# Editing an antibody Fv against a PemK-like protein

Target, a PemK-like protein from Methanoregulaceae: MSRYRKGDVILARIRISERGMAKIRPAVVIATLGEDLLLYPISHTPSWDQASVPLSLNDFIEGGLDILDDSHILTGQAVKISMSEVLGKKGRLSGPAMEILPTLTGP

Starting Fv, with heavy and light chains each numbered sequentially: VH: QVQLVQSGAEVKKPGASVKVSCKGSGYNFIKHLIHWVRQAPGQRLEWIGEILAEVLGTKYNQKFKGRVTLTVDISASTAYMELSSLRSEDTAVYYCARPIDNSPSIFAIWGQGTLVTVSS VL: DVVMTQSPLSLPVTPGEPASISCRSSQSLLDSNGNNYLNWYLQKPGQSPQLLIYGASNRASGVPDRFSGSGSGTDFTLKISRVEAEDVGVYYCMQTYQAPYTFGQGTKVEIK

Modelled complex:
Amino acid sequence: MSRYRKGDVILARIRISERGMAKIRPAVVIATLGEDLLLYPISHTPSWDQASVPLSLNDFIEGGLDILDDSHILTGQAVKISMSEVLGKKGRLSGPAMEILPTLTGP
Amino acid sequence: QVQLVQSGAEVKKPGASVKVSCKGSGYNFIKHLIHWVRQAPGQRLEWIGEILAEVLGTKYNQKFKGRVTLTVDISASTAYMELSSLRSEDTAVYYCARPIDNSPSIFAIWGQGTLVTVSS
Amino acid sequence: DVVMTQSPLSLPVTPGEPASISCRSSQSLLDSNGNNYLNWYLQKPGQSPQLLIYGASNRASGVPDRFSGSGSGTDFTLKISRVEAEDVGVYYCMQTYQAPYTFGQGTKVEIK
């Protein structure tokens, strides 16, 4: 079983409310929750009305070579998925890159 | 034009292995899943598994209990399905299929099928 | 595994008649975003399957508007408003809500 942990950038099937159907998207792992992962999706098309953080190759300590253009981490769109929906790993973000991401809290 | 072209029919004995190829053209091969599906004579379609070349990600139907291996040759834009320890009930037409765009599961493009016959 | 059950399994029709095919799943295919993970395929004699409907109700590109899909959750229907001779073949529903993805038994549509 491939292990995914906070800071990894993965490809997964993500069911996003606006488009209806599941899509294959890159995402940052924020937490592991048993057999589930909490993620922020990555997109080239952030919405003006949703929080996002720019992502560049300099934010990676490992991999990430094909995430170069105007990518954003969609910090307003956290999703929870089963690990079974992960297709594989694309890379890993640096500690500093992870530190500027919001912490997810219930309160 | 997006196409999937499969290798030709195979005849095998019980206990052997078979490797079916599926060449994709007209699209960015590594960015789209290739699914494998089979159909025994007169039976329903049965999903075998999937592979994404971009990350070499695979998922398998547990019914095949490690008898199936999905691989790719990126330079040839070709996916392979290998099924080992063949039994007579593995006689089927084997299809590869690709989903639309970056959807994981809406199979719009299908190969022509490869008949695998397992007989003693 | 999610079990898909189609009815009828055989459907003789006269050209110009409507036809209706039912598909039922052993668990809901509806996600929290309101999407149903149910597709319909037609396999014409000697051919590979071809996509007709995805997401329960969306026609695939090039599919005539006489085909329509409806339903949600566990009960789904494919309708052909006026069957044509070229519509003969076996129709399958398929769930893609969770792996392993599974198909119905098929409904063979044939001319009377």

Every structure and change in binding reported here is computed, not measured.

## Small residues in CDR-H2 and CDR-L2

In round 1, heavy G57V is predicted to make the Fv bind far worse than the start. The glycine just grazes target L87, and with valine the Fv has no reliable placement. The site may lack room for a branched side chain, or the loop may need glycine's backbone freedom.

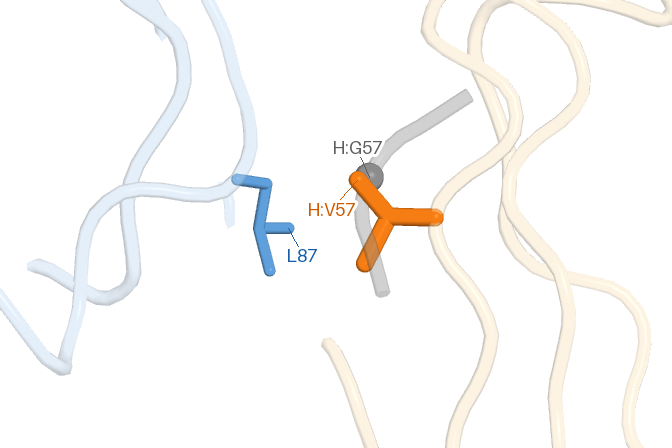
Heavy G57V beside target L87, with the old side chain gray, the new one orange and target residues blue. Throughout, dashed lines are the polar contacts of just the one model drawn; only those that persist from model to model count as bonds in the text.

Round 2 tries light G55D: probably a large impairment. The glycine lightly touches target M21, while the aspartate variant has no dependable pose. A charge beside that nonpolar side chain is a plausible cost. The start remains the best design so far.

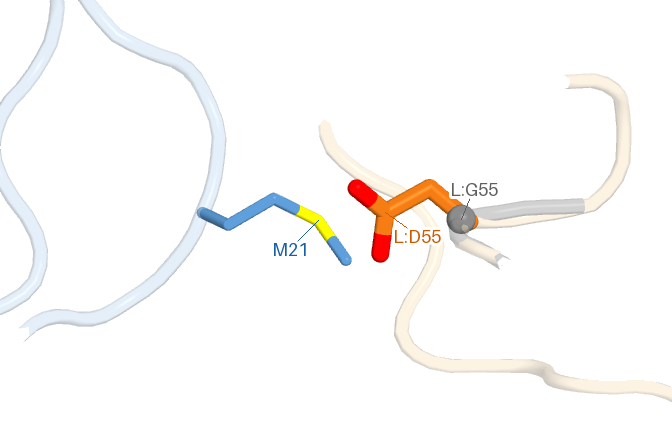
Light G55D near target M21, with the variant laid onto the earlier pose.

## CDR-L1 along the target loop

In round 3, light D31E leaves the predicted hold on the target looser. Aspartate lies against target R15, whereas glutamate forms a salt bridge with target R25 in a different binding pose. Since the charge is unchanged, the shorter side chain seems to suit the R15 site better.

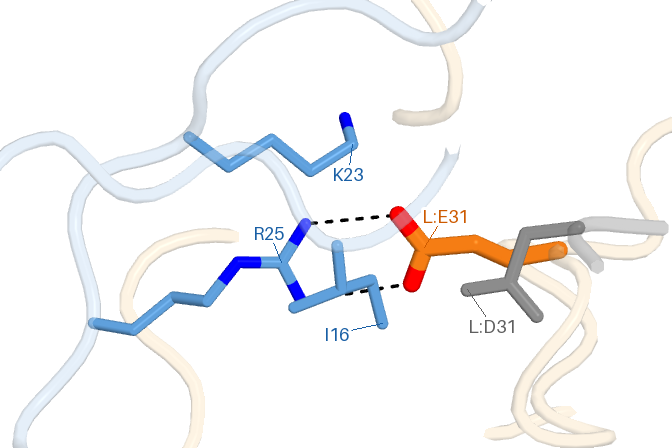
Light D31E with target I16, K23 and R25, the old binder laid onto the new pose.

Light N35S, in round 4, is expected to make binding far worse. Asparagine rests against target G20 and hydrogen-bonds to its backbone. Serine is also polar but may be too short to reach, though its complex is too uncertain to show this. Neither edit is kept.

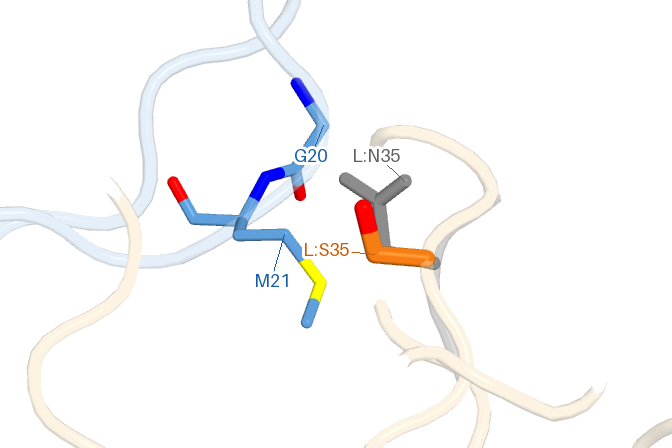
Light N35S overlaid on the earlier pose, beside target G20 and M21.

## The heavy chain against the target strands

Round 5 tests heavy P104V: a severe impairment is likely. Proline nestles among target R13, K23 and I24, and the valine variant finds no convincing placement. Valine is similarly small and nonpolar, which suggests that the ring's shape and its restraint on CDR-H3 are what matter.

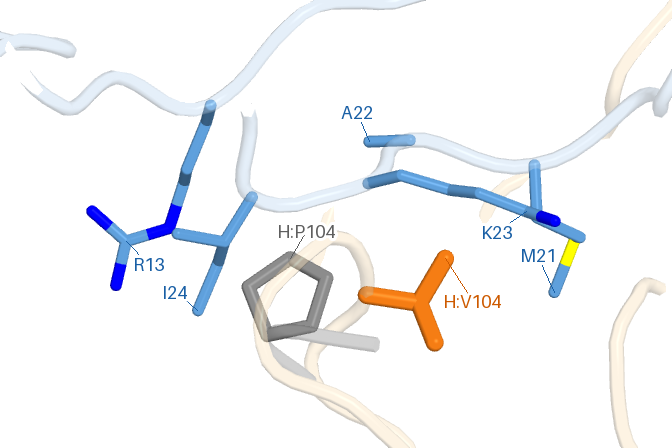
Heavy P104V on the earlier pose, among target R13, M21, A22, K23 and I24.

In round 6, heavy E54D leaves the modelled grip much looser. Glutamate contacts target L11 and forms a salt bridge with target K90, despite the like charge of target D66 nearby. Aspartate yields no trustworthy pose. Being one methylene shorter, it may be unable to serve both partners.

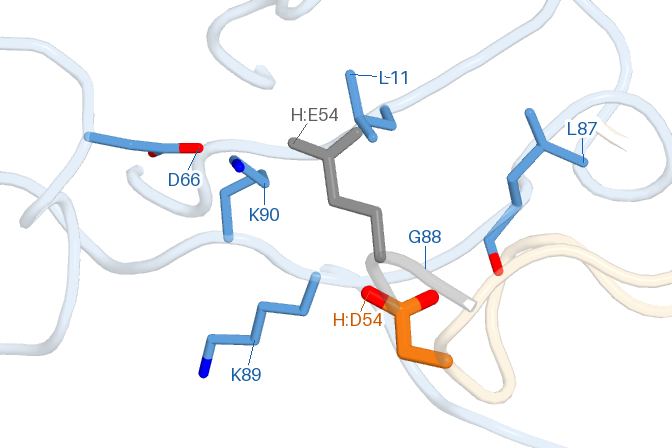
Heavy E54D on the earlier pose, with target residues including L11, D66 and K90.

Heavy E50R, in round 7, makes predicted binding far worse. Glutamate forms a salt bridge with target R13, and the variant cannot be placed with confidence. Arginine would replace that attraction with a bulky positive group facing another, a likely cause of the loss.

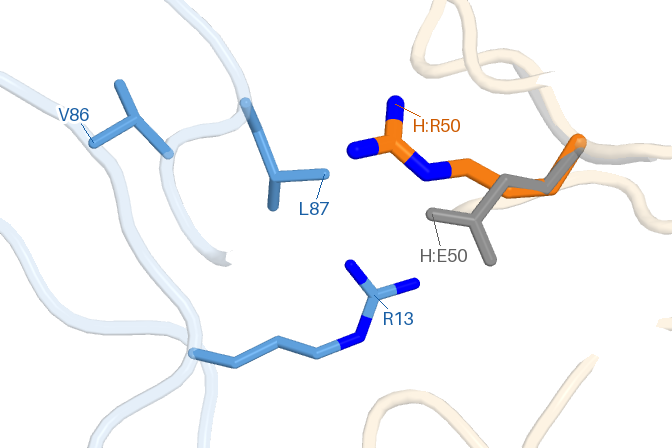
Heavy E50R overlaid on the earlier pose, near target R13, V86 and L87.

Round 8 brings heavy L33F: a probable impairment. Leucine makes a hydrophobic contact with target I24, while the pose with phenylalanine is uncertain. The larger, flat ring may fit poorly here even though it is also nonpolar.

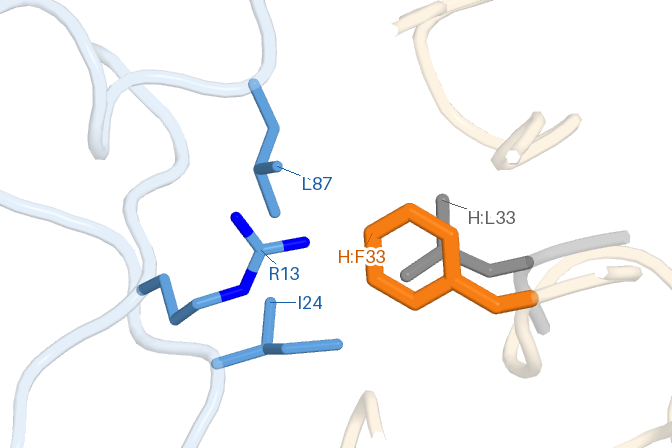
Heavy L33F with target R13, I24 and L87.

In round 9, heavy I106V greatly loosens the computed hold. Isoleucine only brushes target M21, yet removing one carbon leaves no reliable pose. So faint a contact does not explain a loss this large.

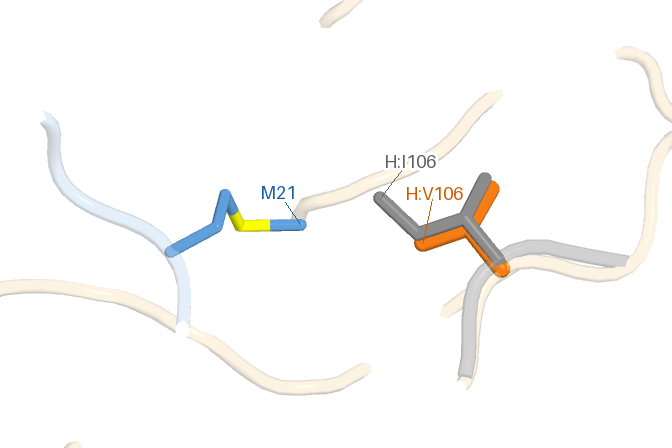
Heavy I106V on the earlier pose, beside target M21.

Round 10's edit, heavy V55A, is predicted to make the Fv bind far worse. Valine covers a nonpolar patch of target L11, L87 and G88. Alanine probably leaves that patch underfilled, and its complex is poorly defined. The start is still the best design so far.

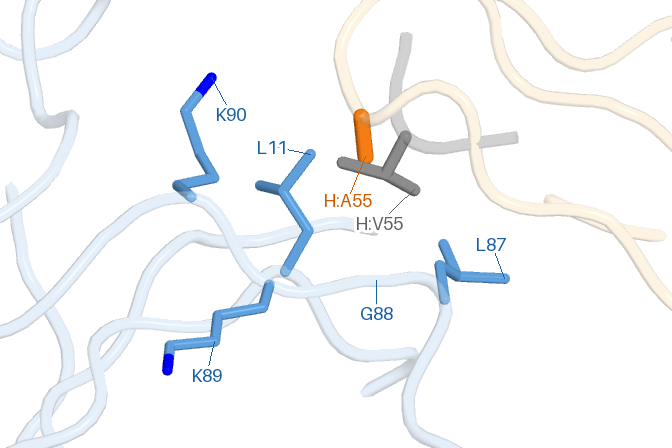
Heavy V55A facing target L11 and the stretch from L87 to K90.

## CDR-H1 and CDR-H2

Round 11 tests heavy H32F: a probable improvement. Neither histidine nor phenylalanine makes steady contact with the target, but heavy N102 gains a further hydrogen bond to the backbone of target I24. The effect appears indirect, perhaps through better packing within the Fv that positions CDR-H3. This becomes the best design so far.

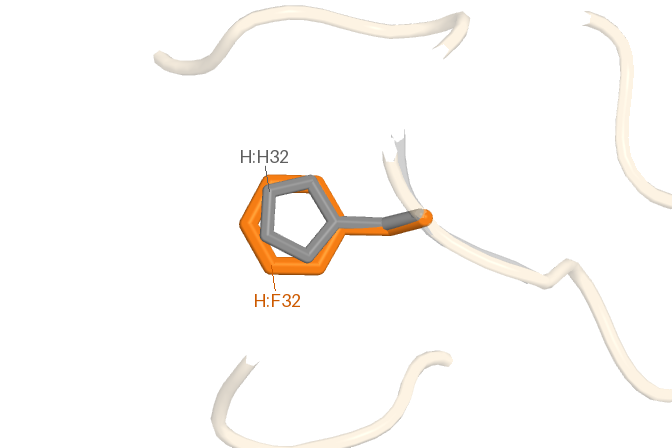
Heavy H32F, with no target residue close enough to be drawn.

Added to that design in round 12, heavy E54T leaves the expected hold far looser. Glutamate's contacts with target L11 and K90 give way to an uncertain pose, and the edit is dropped. Aspartate keeps the charge without the length and threonine keeps neither, so reach seems essential here.

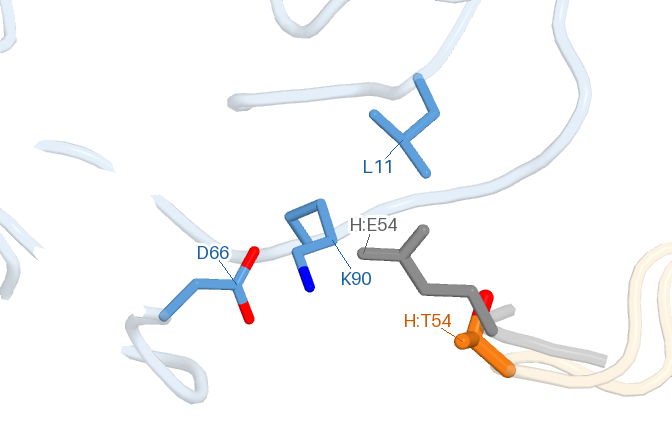
Heavy E54T on the earlier pose, with target L11, D66 and K90.

## CDR-L3 and CDR-H3

In round 13, light A99L is predicted to make the Fv bind better. Alanine has no steady target contact, while leucine just reaches target R13. Heavy K59 gains a hydrogen bond to the backbone of target V86 and contact with target L87, and no longer sits near the like charge of R13. Heavy L52 loses its own contact with L87. The benefit may owe as much to this rearrangement as to leucine's light touch. The edit is carried forward with heavy H32F.

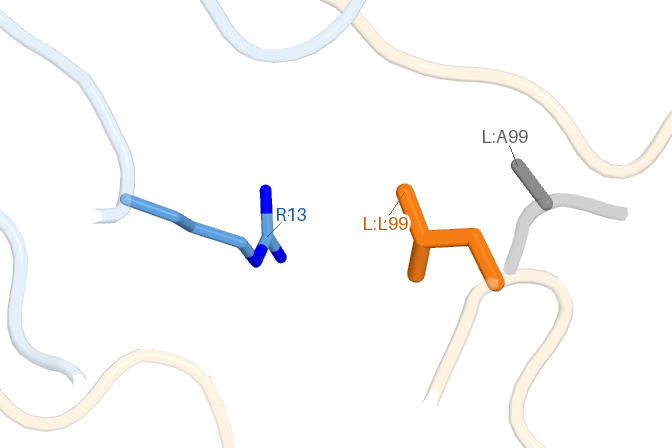
Light A99L beside target R13.

Round 14 adds heavy S103T: a likely improvement. Serine skims target K23, whereas threonine settles against target M21, and a salt bridge between heavy D101 and K23 is lost. The extra methyl group offers methionine some nonpolar surface, which may outweigh that loss. The edit joins the best design so far.

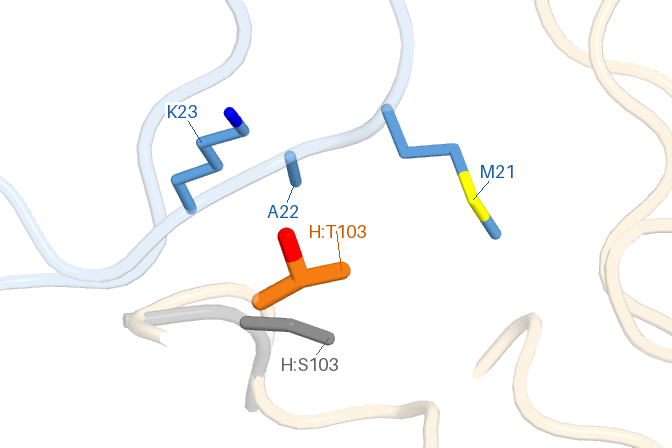
Heavy S103T with target M21, A22 and K23.

In round 15, heavy P104S leaves the predicted hold much looser. Proline's packing against target R13, K23 and I24 shrinks to a glancing contact between serine and target A22. Heavy N102 also loses its contact with K23 and its hydrogen bonds to the I24 backbone. New contacts of heavy I106 with target M21 and light Y37 with A22 do not compensate. As with valine, the inference is that proline both fills the site and shapes the loop, so it stays.

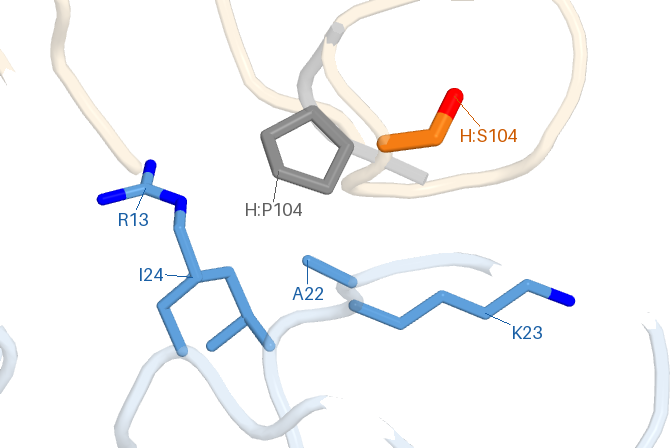
Heavy P104S among target R13, A22, K23 and I24.

## CDR-L1 at target R15

Light D31Y, in round 16, makes computed binding far worse. In the best design so far, aspartate both lies against target R15 and forms a salt bridge with it. Tyrosine keeps only the packing. Light Y37 gains a hydrogen bond to R15, but light S32 loses its own, and light N33 loses its contact with R15 and its hydrogen bond to the target I16 backbone. Together with the glutamate result, this suggests that a short acid best aligns CDR-L1 with R15. The edit is not kept.

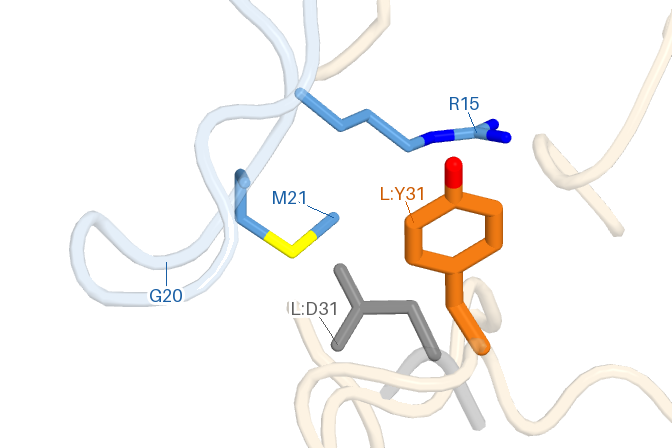
Light D31Y with target R15, G20 and M21.

## The whole interface

The best design overall carries heavy H32F + heavy S103T + light A99L and is predicted to bind far better than the start.

Its sequence: VH: QVQLVQSGAEVKKPGASVKVSCKGSGYNFIKFLIHWVRQAPGQRLEWIGEILAEVLGTKYNQKFKGRVTLTVDISASTAYMELSSLRSEDTAVYYCARPIDNTPSIFAIWGQGTLVTVSS VL: DVVMTQSPLSLPVTPGEPASISCRSSQSLLDSNGNNYLNWYLQKPGQSPQLLIYGASNRASGVPDRFSGSGSGTDFTLKISRVEAEDVGVYYCMQTYQLPYTFGQGTKVEIK

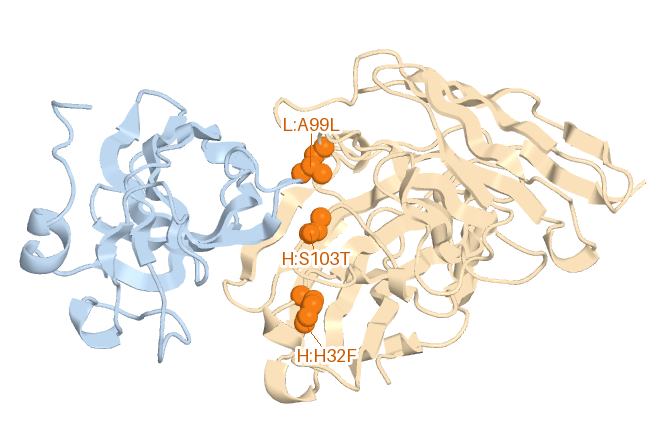
The final complex, with the target pale blue, the binder pale orange and side chains that differ from the start as orange spheres.

Against the target's basic residues, the predictions favor acids of the appropriate length: heavy E50 for R13, heavy E54 for K90 and light D31 for R15. They favor compact nonpolar side chains on the strands, with heavy L33 on target I24, heavy V55 on target L11 and L87, and heavy P104 among target R13, K23 and I24. Hydrogen bonds to the target backbone also carry the interface, notably from heavy N102 to I24, heavy K59 to S84 and V86, and light N33, N35 and Y37 along the loop from I16 to A22.

Around these, the predictions favor a little more nonpolar bulk: threonine at heavy 103 against target M21, leucine at light 99 against target R13, and phenylalanine at heavy 32, away from direct contact. They disfavor reversing the charge of heavy E50, replacing heavy P104, enlarging light D31 or heavy L33, and shortening light N35 or heavy E54, V55 or I106. At heavy 57 and light 55, they favor keeping glycine over the branched or charged replacements tried.